Designing a minibinder against a DUF1795 domain-containing protein

The target was a DUF1795 domain-containing protein from Rhodospirillales, or possibly one domain of it: MPQTCRTLDFSIQLPDSWIDRSMVAWSAPPSGSPVVPNIMIAYDRPQAEEGLGAYVNRQLKDLIARARSFQLITRQDVMLAGRPAVELLFQWDGGAGPIKQRQIYSLLPDGRCITIVNTARLTEFADADAQFMQILNSFAWPSPAGTGA

Its binding site combined largely hydrophobic strands, bearing M40, F90, W92, I99 and V117, with a helix carrying L63 and R66 and loops at R21–M23, P30–V36 and G94–A96.

The starting binder had 93 residues and met this site mainly through helices 1 and 4: MSREEKEAQVSQLYNLLLMAQLMPSGAVYPAIERAIEEFRRPTDPATQEFLEEFRAIYEPVARNEDDDERSAGLEHLMERLKVFFEEVRRSER

Structure prediction before any mutation:
Amino acid sequence: MPQTCRTLDFSIQLPDSWIDRSMVAWSAPPSGSPVVPNIMIAYDRPQAEEGLGAYVNRQLKDLIARARSFQLITRQDVMLAGRPAVELLFQWDGGAGPIKQRQIYSLLPDGRCITIVNTARLTEFADADAQFMQILNSFAWPSPAGTGA
Amino acid sequence: MSREEKEAQVSQLYNLLLMAQLMPSGAVYPAIERAIEEFRRPTDPATQEFLEEFRAIYEPVARNEDDDERSAGLEHLMERLKVFFEEVRRSER
Repeated sequence: MPQTCRTLDFSIQLPDSWIDRSMVAWSAPPSGSPVVPNIMIAYDRPQAEEGLGAYVNRQLKDLIARARSFQLITRQDVMLAGRPAVELLFQWDGGAGPIKQRQIYSLLPDGRCITIVNTARLTEFADADAQFMQILNSFAWPSPAGTGA
Repeated sequence: MSREEKEAQVSQLYNLLLMAQLMPSGAVYPAIERAIEEFRRPTDPATQEFLEEFRAIYEPVARNEDDDERSAGLEHLMERLKVFFEEVRRSER
């Protein structure tokens, strides 16, 4: 059975000039390759007045330039728990063989972009994708504190 | 640290380096630093020596502003991790 994971057990207020360096990741157990199925979630700040589509265009340009043997499989507008998002599905040579990734980008109300990344070896991605889709389908934005119940 | 725990730690570093190749922001680099220290602190002295050498190579790579040089450095580090992963797998429990 899958487990529910919370991103934070607390809230804090920070100076507005401090930079968010947070990233979370979960991975499958080792299986004989340094690359195992995994999920990573990170944040970035788009440029001023850069919308989601333009931000993803810029990310895609960088991916093409940096990822060895990059091949885009699909780019789609999707919904992530009711908010607009963009999905990139692609493969590239990660050094220990070809890997396949899904990256889902969405803008937060505070102007950051959240990116959810699914990674697996190309030969394992189809099998791992059942689990990735379960995880993505369980994704939920935080609720307002306390419902009063 | 058991063989399985070392494999998991190497895989974590490897996957973070893959993301460093792709991520436009610097968020992944602090995660790599944390992962190196989390791996190094509880492990055996031989693995600690590997990780100190790895860190010494990693630091100038992470600071390199030339995209092509940084990408090549990351590929070199991933190759070092791949070799070390195979050594860990061959070791006895």

All structures and binding effects here were computed, and none was tested experimentally. Each variant was made from the incumbent, the best design up to that point.

1. L18->Q replaced a helix 1 leucine that rested against target W92, G94 and I99. With this substitution, predicted affinity fell sharply. The binder could not be placed reliably, so no new contacts could be read; a polar amide probably suited this hydrophobic patch poorly.

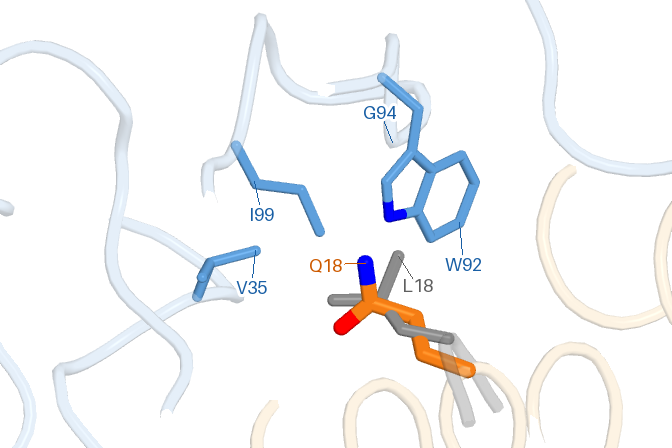
L18->Q near target W92, G94 and I99, with the old side chain gray, the new one orange and target residues blue. Only one of the repeated predictions is pictured each time, with dashes for its possible hydrogen bonds; the description keeps to bonds found in a majority of the models.

2. N15->Q + M78->K changed a helix 1 asparagine hydrogen-bonded to target N38 and a helix 4 methionine that grazed target G94. Bearing both substitutions, the binder was predicted to bind more strongly and became the incumbent. Q15 kept the N38 bond and added one to the target's V36 backbone, while K78 bonded to the G94 backbone. Either new bond may have helped.

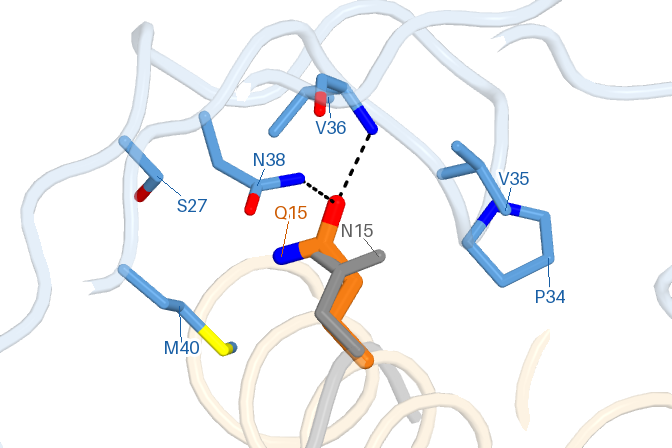
N15->Q near target V36 and N38.

3. L16->D altered a helix 1 leucine lying against target M23 and M40. The variant's predicted affinity decreased greatly. Aspartate hardly reached either methionine, suggesting a cost both for lost packing and for charge in nonpolar surroundings.

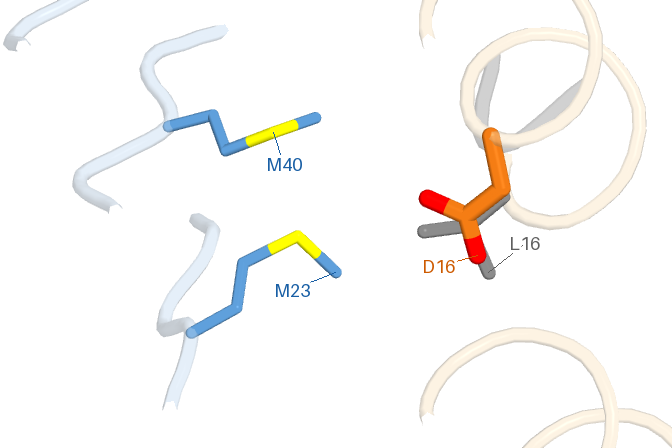
L16->D beside target M23 and M40.

4. P24->K replaced a loop proline in faint contact with target R66. After this change, computed affinity held roughly steady, and the incumbent stayed. Lysine lay against R66, where repulsion between positive charges may have offset the added packing.

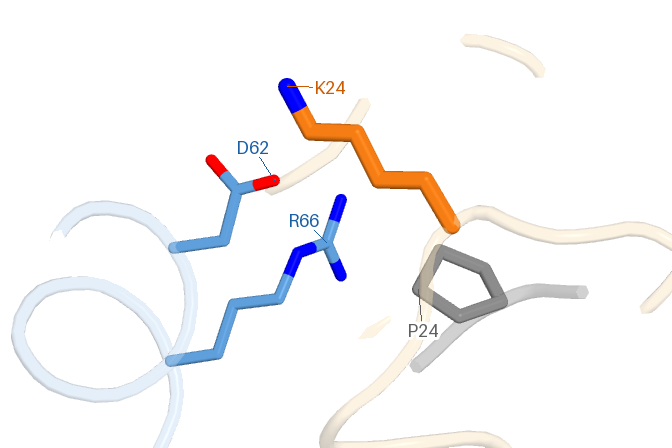
P24->K near target D62 and R66.

5. M19->I changed a helix 1 methionine that touched target M40 and V117. Bearing isoleucine, the binder was predicted to bind less strongly. Only the M40 contact remained, so the shorter, beta-branched side chain probably filled the space less well.

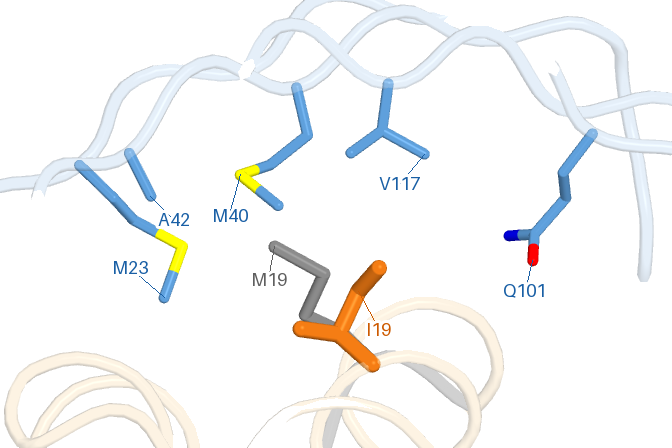
M19->I near target M40 and V117.

6. E75->H replaced a helix 4 glutamate that, in the incumbent, only brushed target R68. The variant's modelled affinity decreased. Histidine skimmed target G95 instead. Lost attraction to R68 was a possible cause, but such faint contacts explained little.

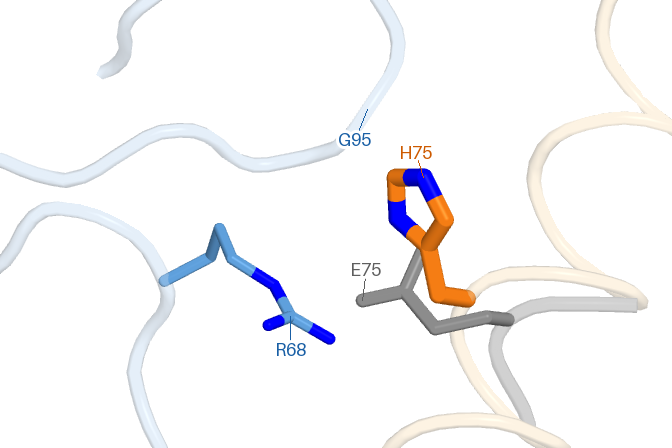
E75->H near target R68 and G95.

7. L18->W + K78->N changed the leucine against target W92, G94 and I99 and the lysine bonded to the G94 backbone. With this pair, predicted affinity fell steeply. No dependable binding arrangement emerged. Tryptophan may have been too bulky, or asparagine too short, but their effects could not be separated.

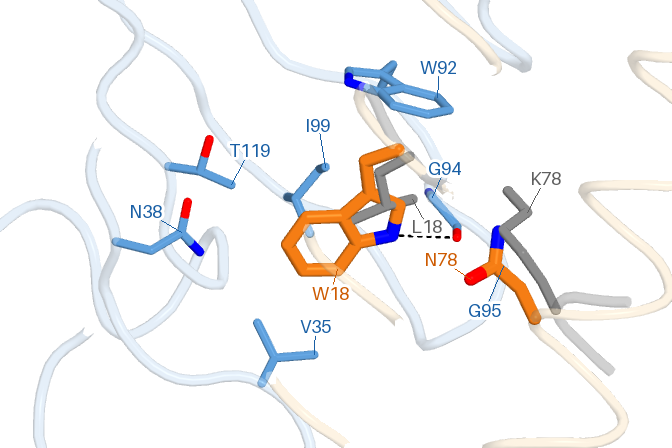
L18->W + K78->N near target W92, G94 and I99.

8. F85->K altered a helix 4 phenylalanine lying along target G32, S33 and P34. Carrying lysine, the binder was expected to bind far less strongly. K85 touched only G32, bonding to its backbone, and binder R89 lost its G32 contact. A hydrogen bond apparently could not replace the ring's broad surface.

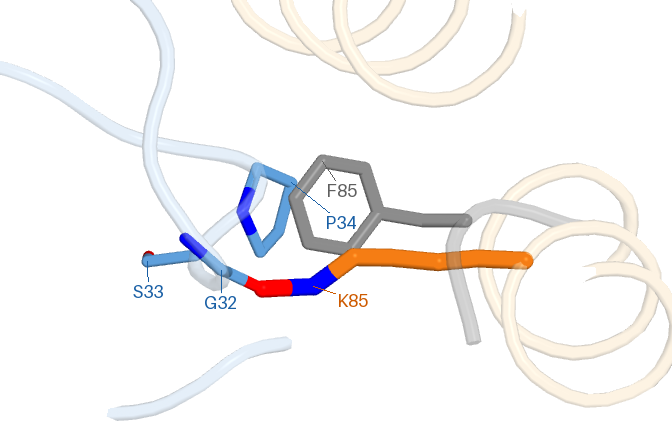
F85->K beside target G32, S33 and P34.

9. L18->E put an acid where leucine met target W92, G94 and I99. The variant's predicted affinity decreased greatly. Its placement on the target was uncertain, but stripping water from a carboxylate at this hydrophobic patch was probably costly.

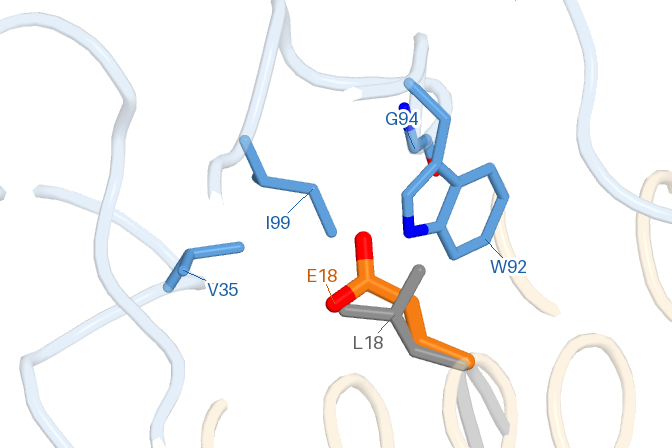
L18->E, overlaid on the incumbent's pose, near target W92, G94 and I99.

10. M23->R replaced the binder's loop methionine that touched target T115. Through this substitution, predicted affinity rose, and the variant became the incumbent. Arginine kept the contact and added a hydrogen bond to T115, suggesting that a long side chain with a polar tip suited this more polar part of the site.

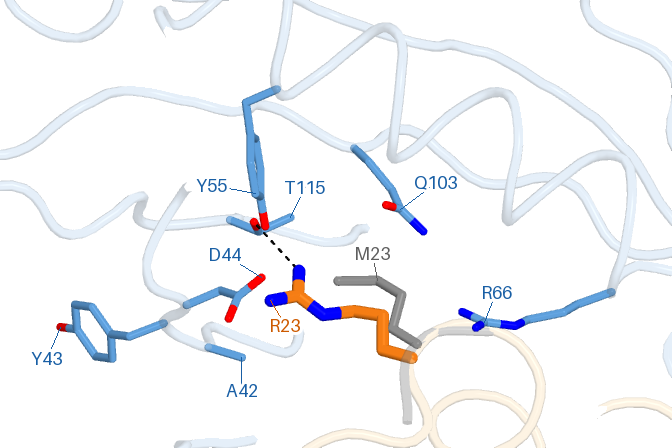
Binder M23->R near target D44, Q103 and T115.

11. L18->Q was tried on the new incumbent, where leucine still contacted target W92, G94 and I99. Bearing glutamine, the binder was predicted to bind much less strongly. Q18 touched W92 and bonded to the G94 backbone but left I99, and binder L22 lost its backbone bond to target R66. The new bond seemingly could not repay the lost hydrophobic packing.

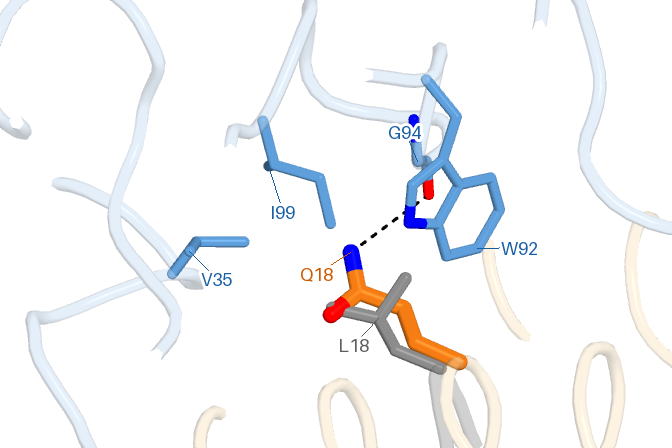
L18->Q near target V35, W92, G94 and I99.

12. A27->L enlarged a helix 2 alanine nestled against target R21, S22 and M23. The variant's computed affinity decreased sharply. Leucine retained only R21, and binder Q15, Q21 and L22 lost interactions with target V36, W92 and R66, respectively. The extra bulk probably shifted the binder out of its fit.

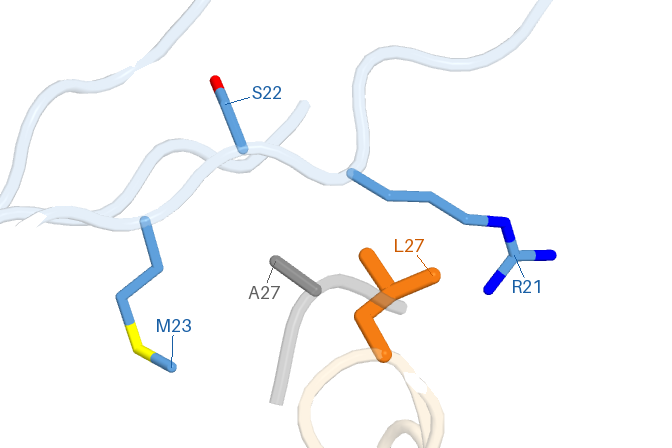
A27->L beside target R21, S22 and M23.

13. M19->F changed the helix 1 methionine that now lay against target M23 and M40. With this change, predicted affinity rose, giving a new incumbent. Phenylalanine kept both contacts and reached target A42, probably covering the hydrophobic surface more fully than methionine or isoleucine had.

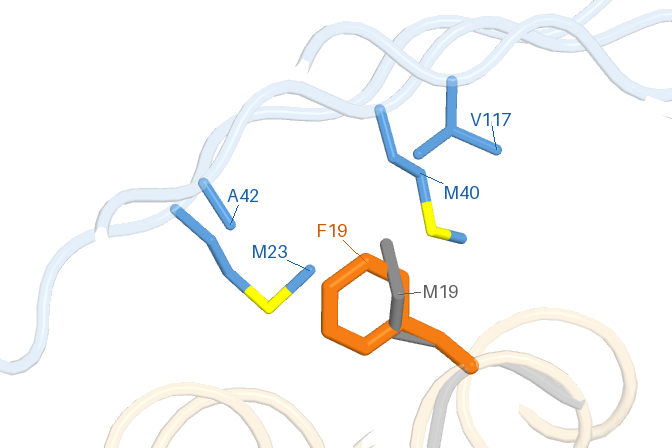
M19->F near target M23, M40 and A42.

14. E59->L replaced a helix 3 glutamate with no persistent target contact. Bearing leucine, the binder was predicted to bind about as strongly, and the substitution was not kept. Leucine also made no lasting contact, consistent with a position outside the interface.

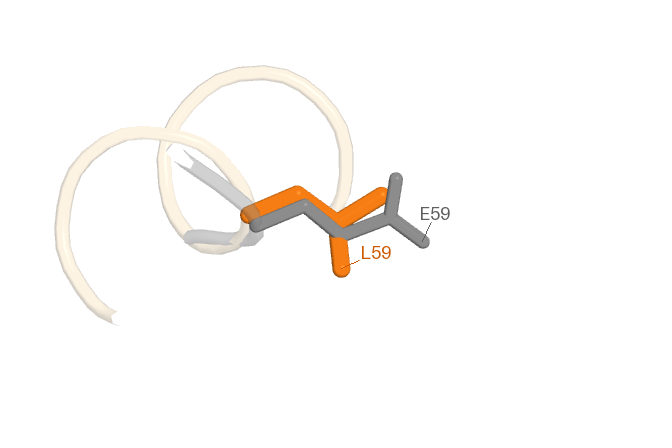
E59->L, with no target residue close enough to draw.

15. L18->Q + E75->D changed the leucine against target W92, G94 and I99 and a glutamate by then lacking any stable target contact. The variant's predicted affinity decreased. Q18 again bonded to G94 and lost I99, while D75 formed a salt bridge with target R68. That bridge may have softened the loss, but E75->D was never tried alone and the incumbent had changed.

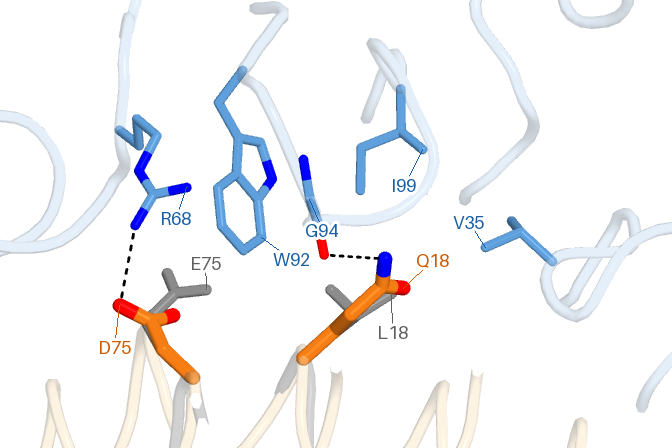
L18->Q + E75->D near target R68, W92, G94 and I99.

16. L22->I altered a helix 1 leucine seated among target L63, R66, A67, F90 and W92, with its backbone bonded to R66. After this substitution, modelled affinity fell. Isoleucine lost F90 and R66, and binder F19 lost target A42. Since the two side chains were isomers, shape was the likely cause.

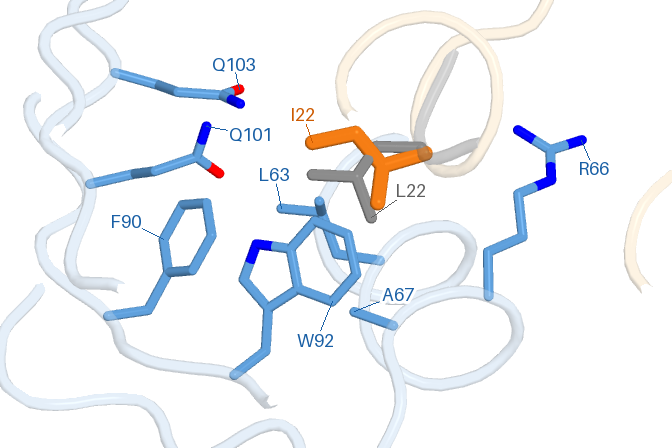
L22->I among target L63, R66, A67, F90 and W92.

17. L22->I + S71->E changed that same pocket leucine and a helix 4 serine with no consistent target contact. Bearing both, the binder was predicted to bind far less strongly. I22 kept only target L63 and W92, E71 pressed against target R66, and binder R23 gained a salt bridge to target D44. Comparison with L22->I alone suggested that glutamate deepened the loss, perhaps by disturbing the fit around R66.

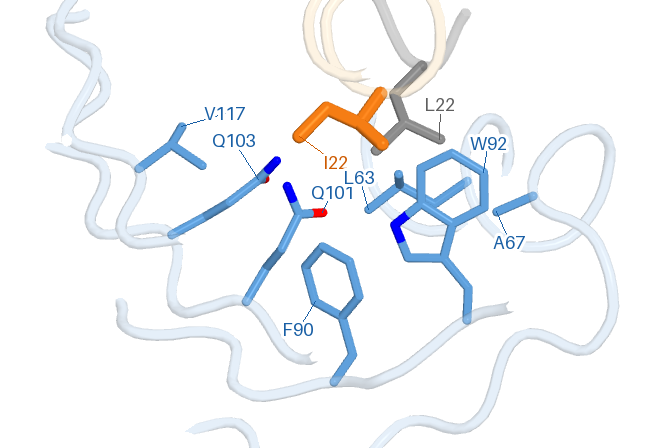
L22->I near target L63, F90 and W92.

18. Q15->V replaced the glutamine hydrogen-bonded to target N38 and the V36 backbone. The variant's predicted affinity decreased. Valine touched target N38 and M40 but made neither bond, suggesting that polar bonding mattered more here than packing.

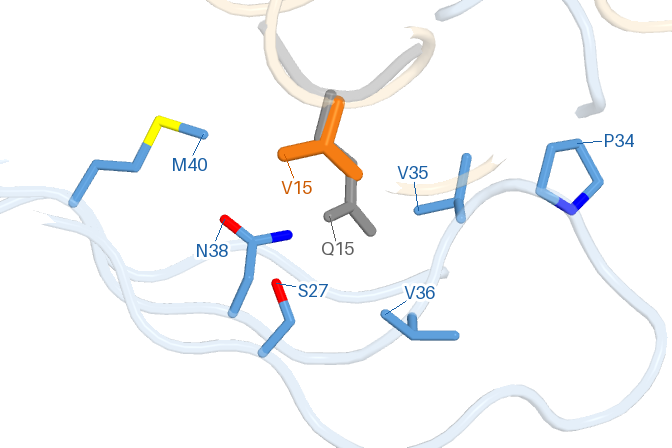
Q15->V near target V36, N38 and M40.

The best design overall carried N15->Q + M19->F + M23->R + M78->K. Its interface was modelled with confidence, and it was predicted to bind far more strongly than the starting binder: MSREEKEAQVSQLYQLLLFAQLRPSGAVYPAIERAIEEFRRPTDPATQEFLEEFRAIYEPVARNEDDDERSAGLEHLKERLKVFFEEVRRSER

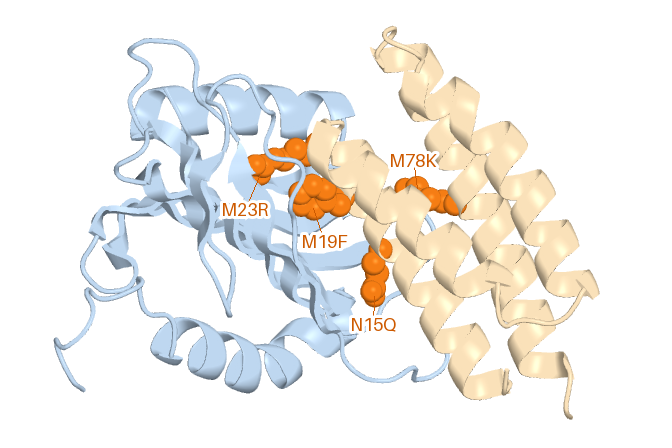
The final complex, with the target pale blue, the binder pale orange and side chains changed from the start as orange spheres.

The predictions favored a closely fitted hydrophobic face on binder helix 1: L16 against target M23 and M40, L18 against target W92 and I99, an aromatic F19 reaching target A42, and L22 among target L63, F90 and W92. Beside this face, they preferred a small side chain at binder position 27 and the ring of binder F85 along the target's G32–P34 loop.

Around that core, they favored long hydrogen-bonding side chains: Q15 for target V36 and N38, R23 for target T115, and possibly K78, never changed alone, for the target's G94 backbone. They disfavored polar or charged replacements at binder positions 16, 18 and 85, beta-branched residues at 15, 19 and 22, histidine at 75, and added bulk at 27 and perhaps 18.